# Fitting a minibinder to the PanD regulatory factor

The site considered here, on the PanD regulatory factor of *Escherichia coli*, mixes arginines and lysines with nonpolar side chains, and much of it is built from loops. A binder has to displace water from this surface, which is generally favorable over hydrocarbon but costly around a charge. The chemical problem is to balance those effects side chain by side chain.

Target sequence: MKLTIIRLEKFSDQDRIDLQKIWPEYSPSSLQVDDNHRIYAARFNERLLAAVRVTLSGTEGALDSLRVREVTRRRGVGQYLLEEVLRNNPGVSCWWMADAGVEDRGVMTAFMQALGFTAQQGGWEKC

Starting minibinder, 73 residues: NFMPTADELIARVRANADAEGLEEEDMFILVDYILQDKVVRKYEDQMTEADYEEMRRVREAGRAFVKEYVANR

A model of the two together, with the target as the first chain:
């Protein structure tokens, strides 16, 4: 079994358990999911190990709630997740991620810069 | 060699468990993740039957460590 990045359109019972571990602050039933409000997750051995929310508006994309579970933290899962999100949404010309809720902005800046984002006031941008 | 020894795998799993306070289930996931992502993903075309047998032995050692670690914490 290998790590894959998937778009979650429906949640299995296991997905709900894993999402609760990734995002203790959200109820899985309260997450909005449609063509313009997407959830991408990293899956390994039928388990979700990371997730990110994507909001699409025209040619603009917003990323929020990027979280990698502690079991695979600092092992490239977050980078792979965002690379695949960008690759699977080629119609987006500008990406934004706000710094709200980010625990360590310095670490996140290094991470986002490796993905081609530029630090801006209030977040990171790739256009 | 691209295959980690059992001691190398155990050291990585112990370090992560100590640092992050991992539950037993997550430690089992980590054992499999290290072997599947670090080895199989990169070297699958080069792996022999003997390499897969060695990987099974390393995995068993890692899982035995996890059980012992949890029992003694």
């Amino acid at each position: 079994m290998k790590l894959t990045i998937i778009r979650l359109e429906k949640f299995s019972d296991q997905d709900r358990i894993d999402l609760q571990k990734i995002w203790p602050e959200y109820s899985p039933s309260s997450l909005q999911v449609d063509d313009n409000h997407r959830i991408y997750a990293a899956r390994f051995n039928e388990r979700l190990l990371a997730a990110v929310r994507v909001t699409l508006s025209g040619t603009e994309g917003a990323l929020d709630s990027l979280r990698v579970r502690e079991v695979t933290r600092r092992r490239g899962v977050g980078q792979y997740l965002l690379e695949e999100v960008l690759r699977n949404n080629p119609g987006v010309s500008c990406w934004w991620m706000a710094d709200a809720g980010v625990e360590d902005r310095g670490v996140m800046t290094a991470f986002m810069q490796a993905l081609g984002f530029t630090a801006q006031q209030g977040g990171w941008e790739k256009c | 060699n691209f295959m980690p020894t059992a001691d190398e795998l155990i050291a990585r799993v112990r370090a992560n468990a100590d640092a992050e306070g991992l539950e037993e289930e997550d430690m089992f996931i980590l054992v499999d993740y290290i072997l599947q992502d670090k080895v199989v993903r990169k070297y699958e075309d080069q792996m022999t039957e003997a390499d897969y047998e060695e990987m099974r032995r390393v995995r068993e050692a890692g899982r035995a460590f996890v059980k012992e670690y949890v029992a003694n914490r």

All structures and binding effects described here are computed, not measured.

The starting binder meets the target mainly through its second helix, with further contacts from the first helix and the loop between them. Each variant is built on and compared with the baseline, the best design so far. Mutations are always in the binder, and target residues are labelled as such.

## 1. N16M and R41L

N16, in the first helix, hydrogen-bonds to the backbone of target V71, while R41, in the second, has no steady partner. Predicted binding by this variant trails that of the baseline.

M16 rests against target R73, L41 only grazes the target, and the binder's E20 loses its salt bridge to target R73. The missing polar contacts may explain the decline, though neither mutation is tested alone.

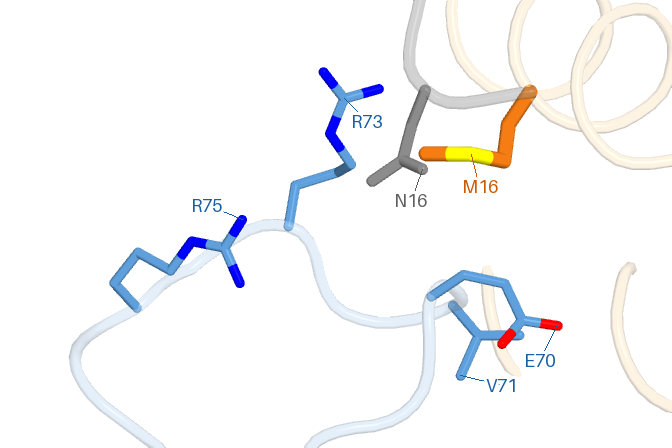
N16M near target E70, V71, R73 and R75, with the old side chain in gray, the new one in orange and target residues in blue. Here and below, any dashes link polar atoms that lie close in one sampled model; the text follows the consensus of the predictions, so the two can differ.

## 2. N16Q

This mutation keeps the amide that bonds to the backbone of target V71 but lengthens its stalk by a methylene. Modelled engagement of the target wanes.

Q16 hydrogen-bonds to target R75 and the backbone of target E70 and V71. However, E20 loses target E70 and R73, and L22 loses target V71. The new bonds seem to come at the neighbors' expense.

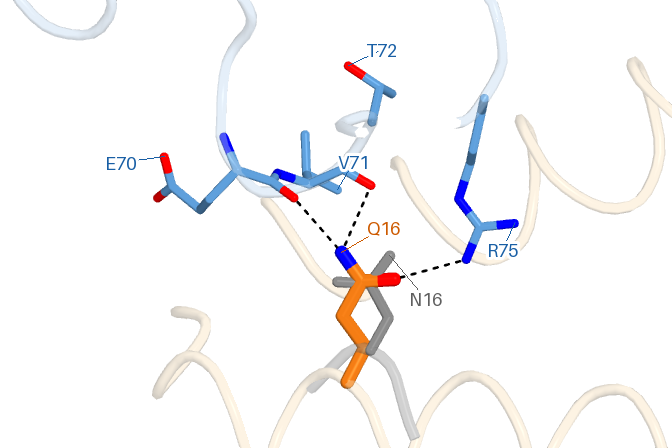
N16Q with target E70, V71, T72 and R75.

## 3. L22Y and L30F

L22, in the binder's loop, lies against target E70 and V71, while L30 skims target V71 and R75. Once both aromatic rings are in the sequence, predicted affinity is far lower.

No reliable bound arrangement emerges, so contacts cannot explain the result. One or both rings may be too bulky for the available space.

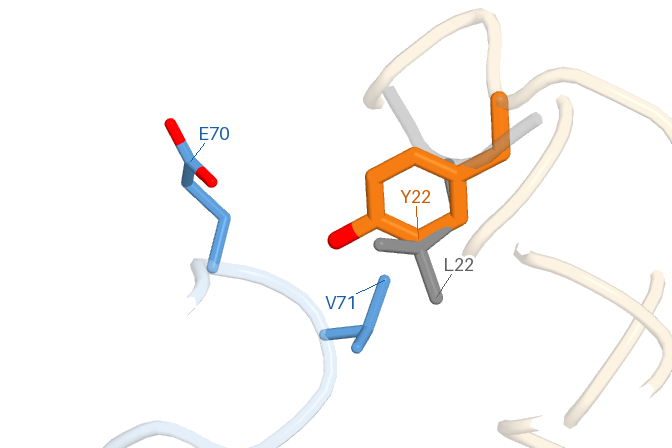
L22Y with target E70 and V71.

## 4. I29D and R41D

I29 sits against target R47 and L49, whereas R41 makes no lasting contact. Following these mutations, computed binding is greatly reduced.

The binder's placement is again uncertain. A plausible cause is that aspartate puts a strongly hydrated charge where isoleucine supplies nonpolar packing, but R41D may contribute.

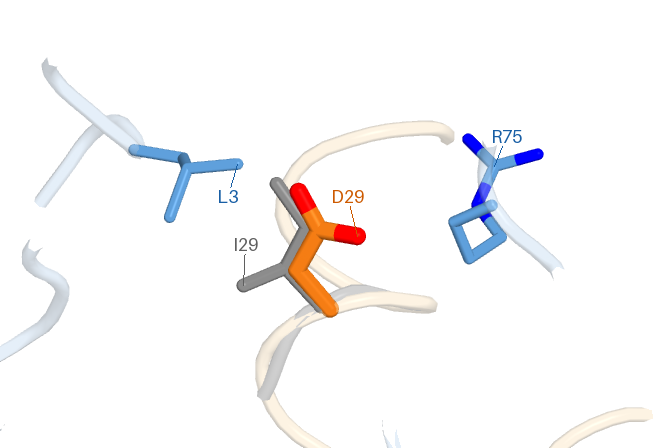
I29D, with the old binder laid onto the new pose and target L3 and R75 drawn.

## 5. Q36Y and R41Q

Q36 touches target M1 and F44 and hydrogen-bonds to that methionine's backbone, while R41 has no regular partner. The variant shows far better predicted binding and becomes the baseline.

Y36 gives up the hydrogen bond but spreads across target M1, K2, L3 and F44, and the binder's D32 and L35 also settle against target M1. Q41 makes no steady contact, so the broad ring is the likelier source of the gain. Both mutations carry forward.

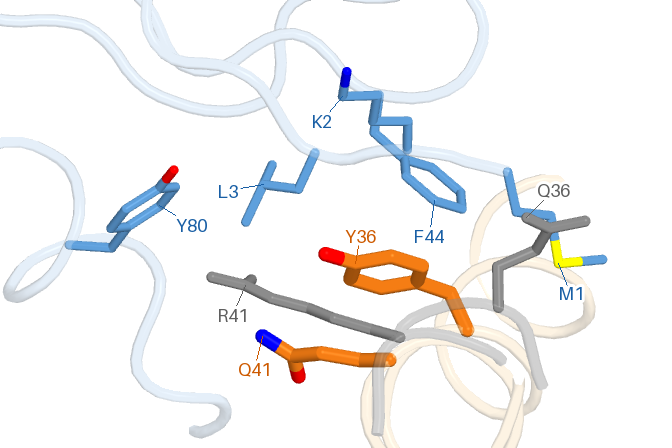
Q36Y and R41Q with target M1, K2, L3, F44 and Y80.

## 6. Y33L and Y36L

Y33 contacts target F44, T72, R75 and V77, and Y36 covers the target's N-terminus and F44. With leucine at both positions, the binder is expected to bind much more weakly than the baseline.

There is no dependable model of this complex. Leucine is hydrophobic but smaller and branched, which suggests that at least one position needs the reach or flat face of a ring.

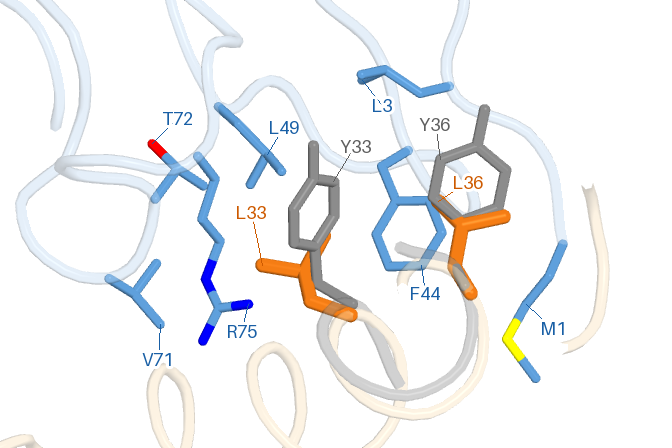
Y33L and Y36L with target M1, L3, F44, L49, V71, T72 and R75.

## 7. E25D and Y33F

E25 forms salt bridges with target K21 and R47, and Y33 lies among target F44, T72, R75 and V77. Predicted binding falls slightly short of the baseline's.

F33 keeps the ring's contacts. The shorter D25 retains only target R47, although E23 and D26 pick up target K21. Some packing against target V71 and K2 also disappears, so the small cost may reflect a shift in fit.

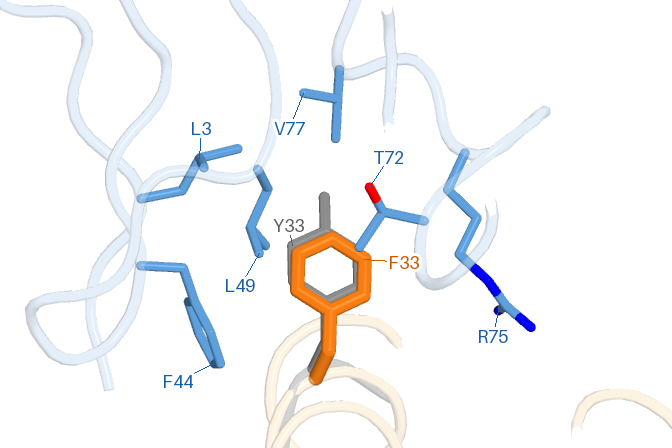
Y33F with target L3, F44, L49, T72, R75 and V77.

## 8. N16L and L22Y

In this baseline N16 only brushes target E70, V71 and R75, while L22 rests on target E70 and V71. Modelled engagement weakens sharply.

L16 makes little contact, and Y22 keeps only target V71. E20 loses its salt bridge to target R73 and sits near the like charge of target E70. Both variants containing L22Y fare badly, hinting that the loop accommodates a ring poorly.

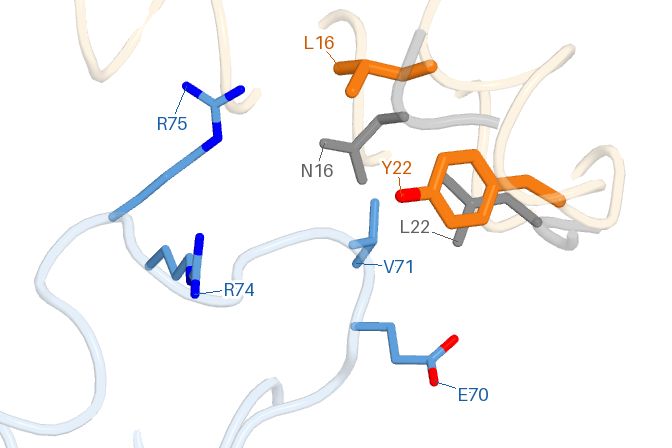
L22Y and N16L with target E70, V71, R74 and R75.

## 9. D26Q and L35I

D26 pairs with target R69 and touches target V71, but also lies near the negative charge of target E70. L35 contacts target M1. With both mutations in place, expected affinity is much lower.

Q26 and I35 preserve the packing, yet the salt bridge from position 26 is gone, as is that between E20 and target R73. E25 takes up target R69 while approaching the acidic target D18. The charge on D26 is probably worth more than the repulsion it brings.

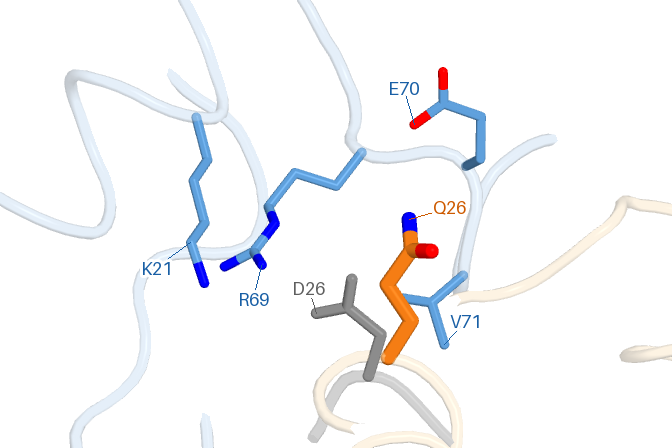
D26Q with target K21, R69, E70 and V71.

## 10. I29D and Y33F

I29 now touches target R47, L49 and V71, and Y33 meets target F44, T72, R75 and V77. After these mutations, computed binding drops steeply.

F33 holds the same partners as tyrosine. D29 gains a salt bridge to target R47 but leaves target L49 and V71, suggesting that an ion pair cannot replace nonpolar packing here.

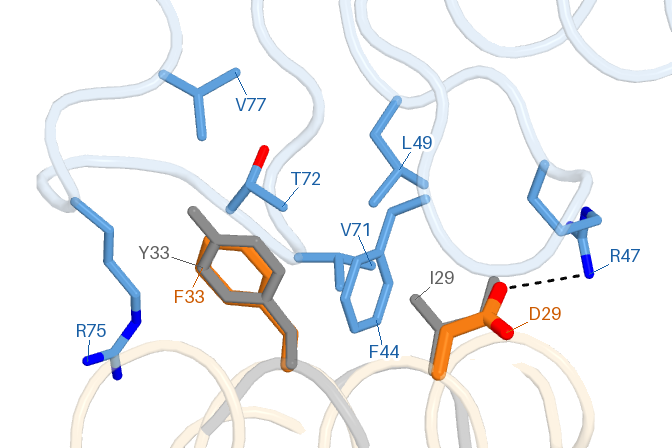
Y33F and I29D with target F44, R47, L49, V71, T72, R75 and V77.

## 11. I34E

I34, on the second helix, has no consistent contact with the target. The variant shows essentially unchanged predicted binding, and the mutation is not kept.

E34 forms a salt bridge with target R75, amid small adjustments elsewhere. The attraction may only just repay the cost of partly dehydrating the charges and restraining their side chains.

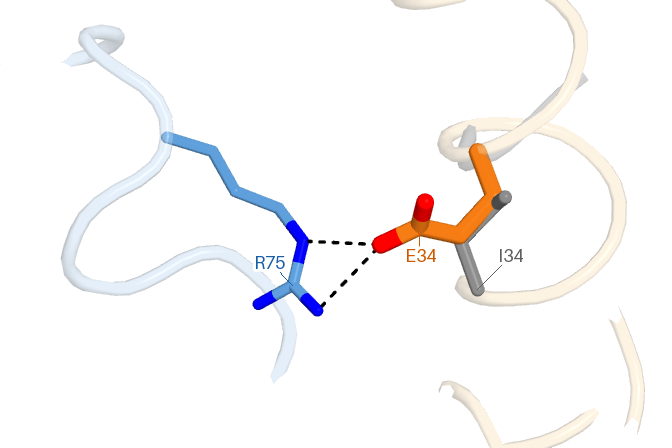
I34E with target R75.

## 12. L22W and D26N

L22 lies against target E70 and V71, and D26 pairs with target R69. This binder is predicted to bind far more weakly than the baseline.

W22 touches only target V71, and N26 offers target R69 a hydrogen bond in place of a salt bridge. E20 again loses target R73. Bulk in the loop and loss of charge are both plausible causes.

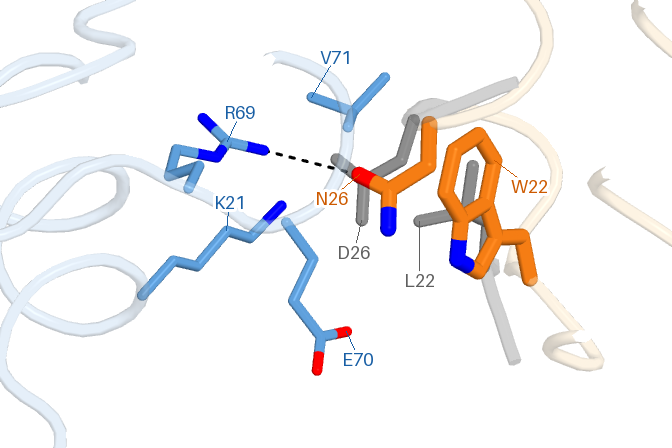
D26N and L22W with target K21, R69, E70 and V71.

## 13. Y33F

The sole change removes the hydroxyl from the ring that contacts target F44, T72, R75 and V77. Predicted binding resembles that of the baseline, which stays in place.

F33 keeps those partners and adds target L3, so the hydroxyl appears dispensable. The losses in variants 7 and 10 therefore probably arise from the accompanying mutations or from the combinations.

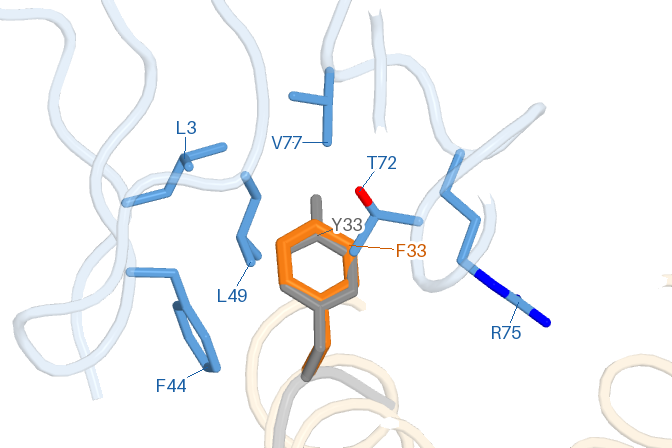
Y33F among target L3, F44, L49, T72, R75 and V77.

## 14. Y33F and D37E

The same ring change, beside target F44 and V77, is paired with a longer acid in place of D37, which has no stable contact. Modelled engagement intensifies, and both mutations enter the baseline.

E37 forms a salt bridge with target R75, and the binder's R12 no longer sits close to that like charge. Since Y33F alone is neutral, the extra reach of glutamate probably supplies the gain.

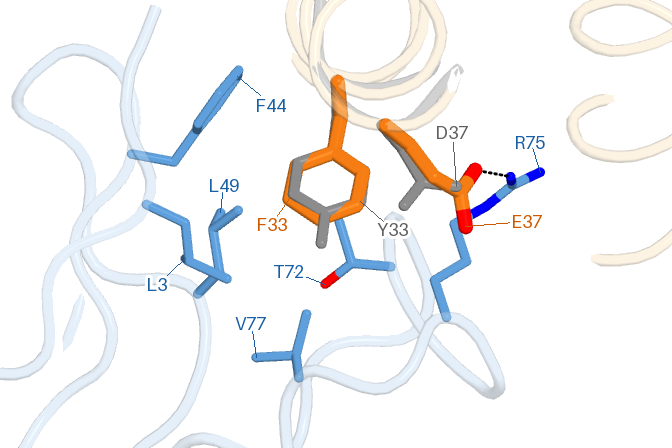
Y33F and D37E with target L3, F44, L49, T72, R75 and V77.

## 15. D26Q and L30Y

D26 makes its salt bridge with target R69, while L30 lightly touches target V71 and R75. Once these mutations are present, predicted affinity is far lower.

Y30 settles on target V71, but Q26 scarcely reaches the surface, L22 loses target V71 and I29 loses target L49. The ring may displace its neighbors, and a large loss again accompanies removal of the charge at position 26.

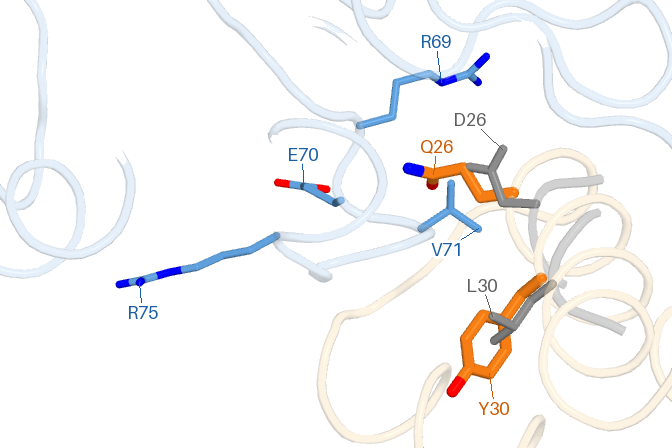
D26Q and L30Y with target R69, E70, V71 and R75.

## 16. R12E

R12, in the first helix, has no persistent contact in this baseline. Following the charge reversal, computed binding is enhanced, and the variant becomes the baseline.

E12 forms a salt bridge with target R75, and no other contacts change. Here the mutation is isolated, and the likely reason is electrostatic: an acid replaces a base near an arginine-rich target loop.

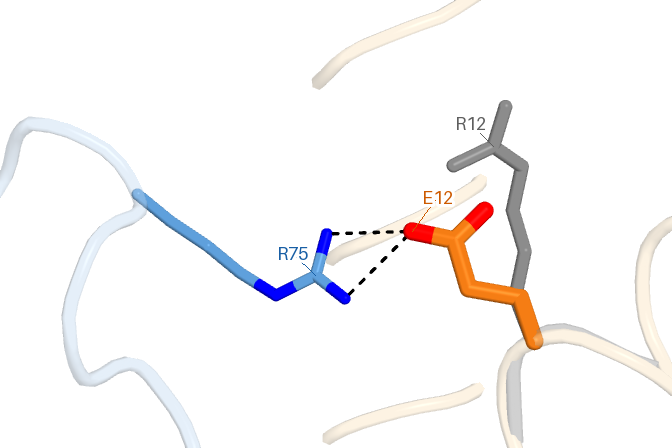
R12E with target R75.

## 17. E25D

E25 pairs with target K21 and R47 and also lies along that arginine. The variant shows about the same predicted binding and is not carried forward.

D25 keeps only the salt bridge to target R47. The link to target K21 thus seems to matter little in this background, and the slight loss in variant 7 may depend on context.

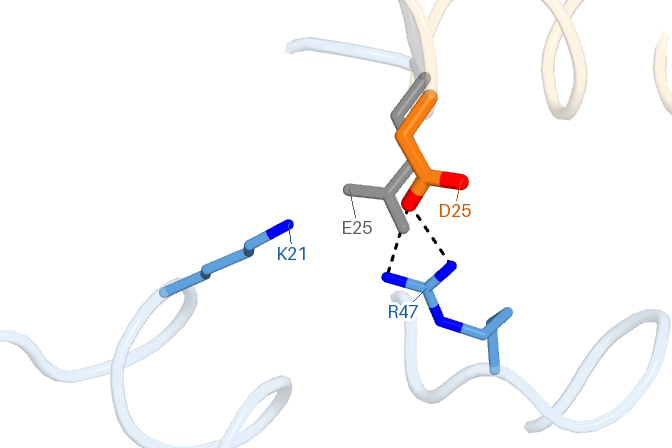
E25D with target K21 and R47.

## 18. D26E and I29D

D26 engages target R69 and V71, and I29 covers target R47, L49 and V71. This binder is expected to bind much more weakly than the baseline.

E26 reproduces the aspartate's contacts, whereas D29 again trades target L49 and V71 for a salt bridge to target R47. I29D is the likelier cause, consistent with variants 4 and 10.

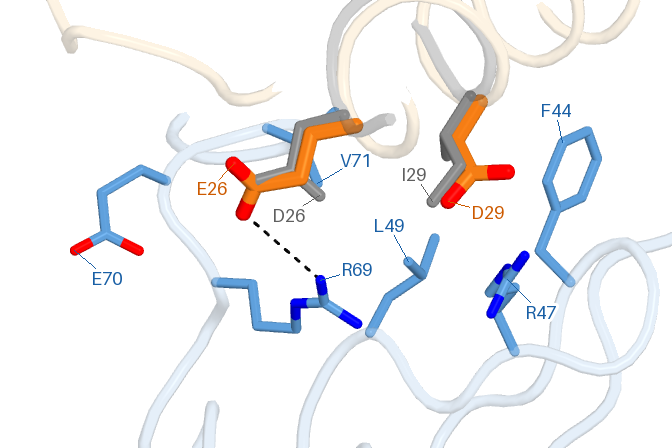
I29D and D26E with target F44, R47, L49, R69, E70 and V71.

## 19. F33W and Y36M

F33 nestles among target L3, F44, L49, T72, R75 and V77, while Y36 spans target M1, K2, L3 and F44. Predicted binding falls far behind that of the baseline.

W33 retains the same partners, but M36 loses target K2 and L3. As in variant 6, removing the ring at position 36 may be costly, though crowding by tryptophan cannot be excluded.

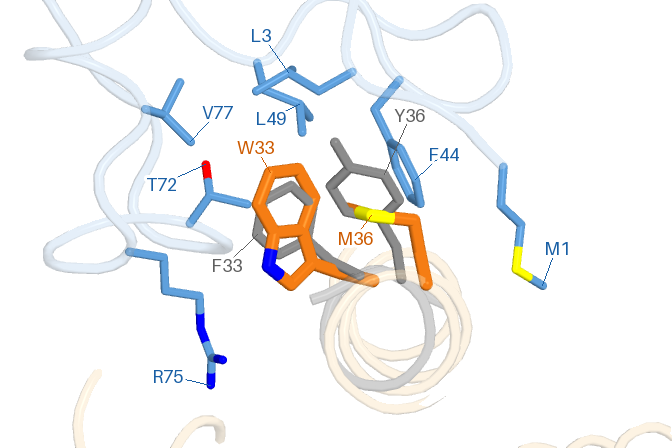
F33W and Y36M with target M1, L3, F44, L49, T72, R75 and V77.

## What the target asks of a binder

The best design is variant 16, which carries R12E, Y33F, Q36Y, D37E and R41Q. Its interface is modelled with confidence, and its predicted binding is far better than that of the starting design.

Final sequence: NFMPTADELIAEVRANADAEGLEEEDMFILVDFILYEKVVQKYEDQMTEADYEEMRRVREAGRAFVKEYVANR

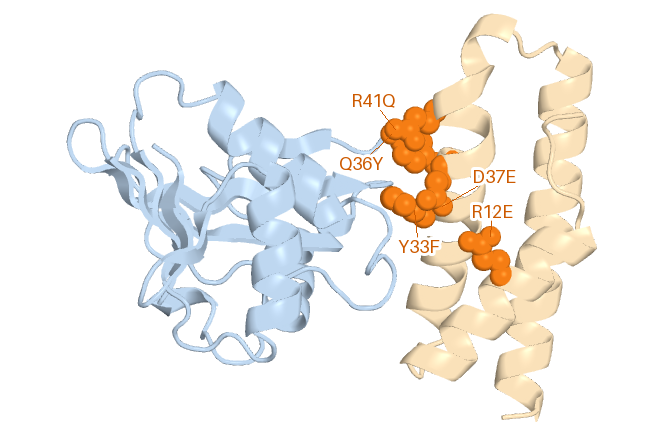
The final complex, with the target in pale blue, the binder in pale orange and side chains that differ from the start as orange spheres.

The predictions favor a nonpolar core along the binder's second helix. It consists of isoleucine at 29 against target L49 and V71, phenylalanine or tyrosine at 33 beside target F44 and V77, and tyrosine at 36 across the target's N-terminus. In the loop, they favor leucine at 22 against target E70 and V71.

Around that core, they favor acids that reach the target's arginines: E12 and E37 for target R75, D26 for target R69, and either acid at 25 for target R47. The pairing of E20 with target R73 is never tested directly, but it disappears in several poorer variants. Placement matters, since a salt bridge from position 34 brings no predicted gain.

The predictions disfavor variants with aspartate at 29, a neutral amide at 26, large rings at 22 or 30, leucine or methionine at 36, or the tested replacements for N16. Most of those mutations come in pairs, so their individual costs remain inferences. Overall, the favored designs add contacts while preserving the packing and salt bridges already in place.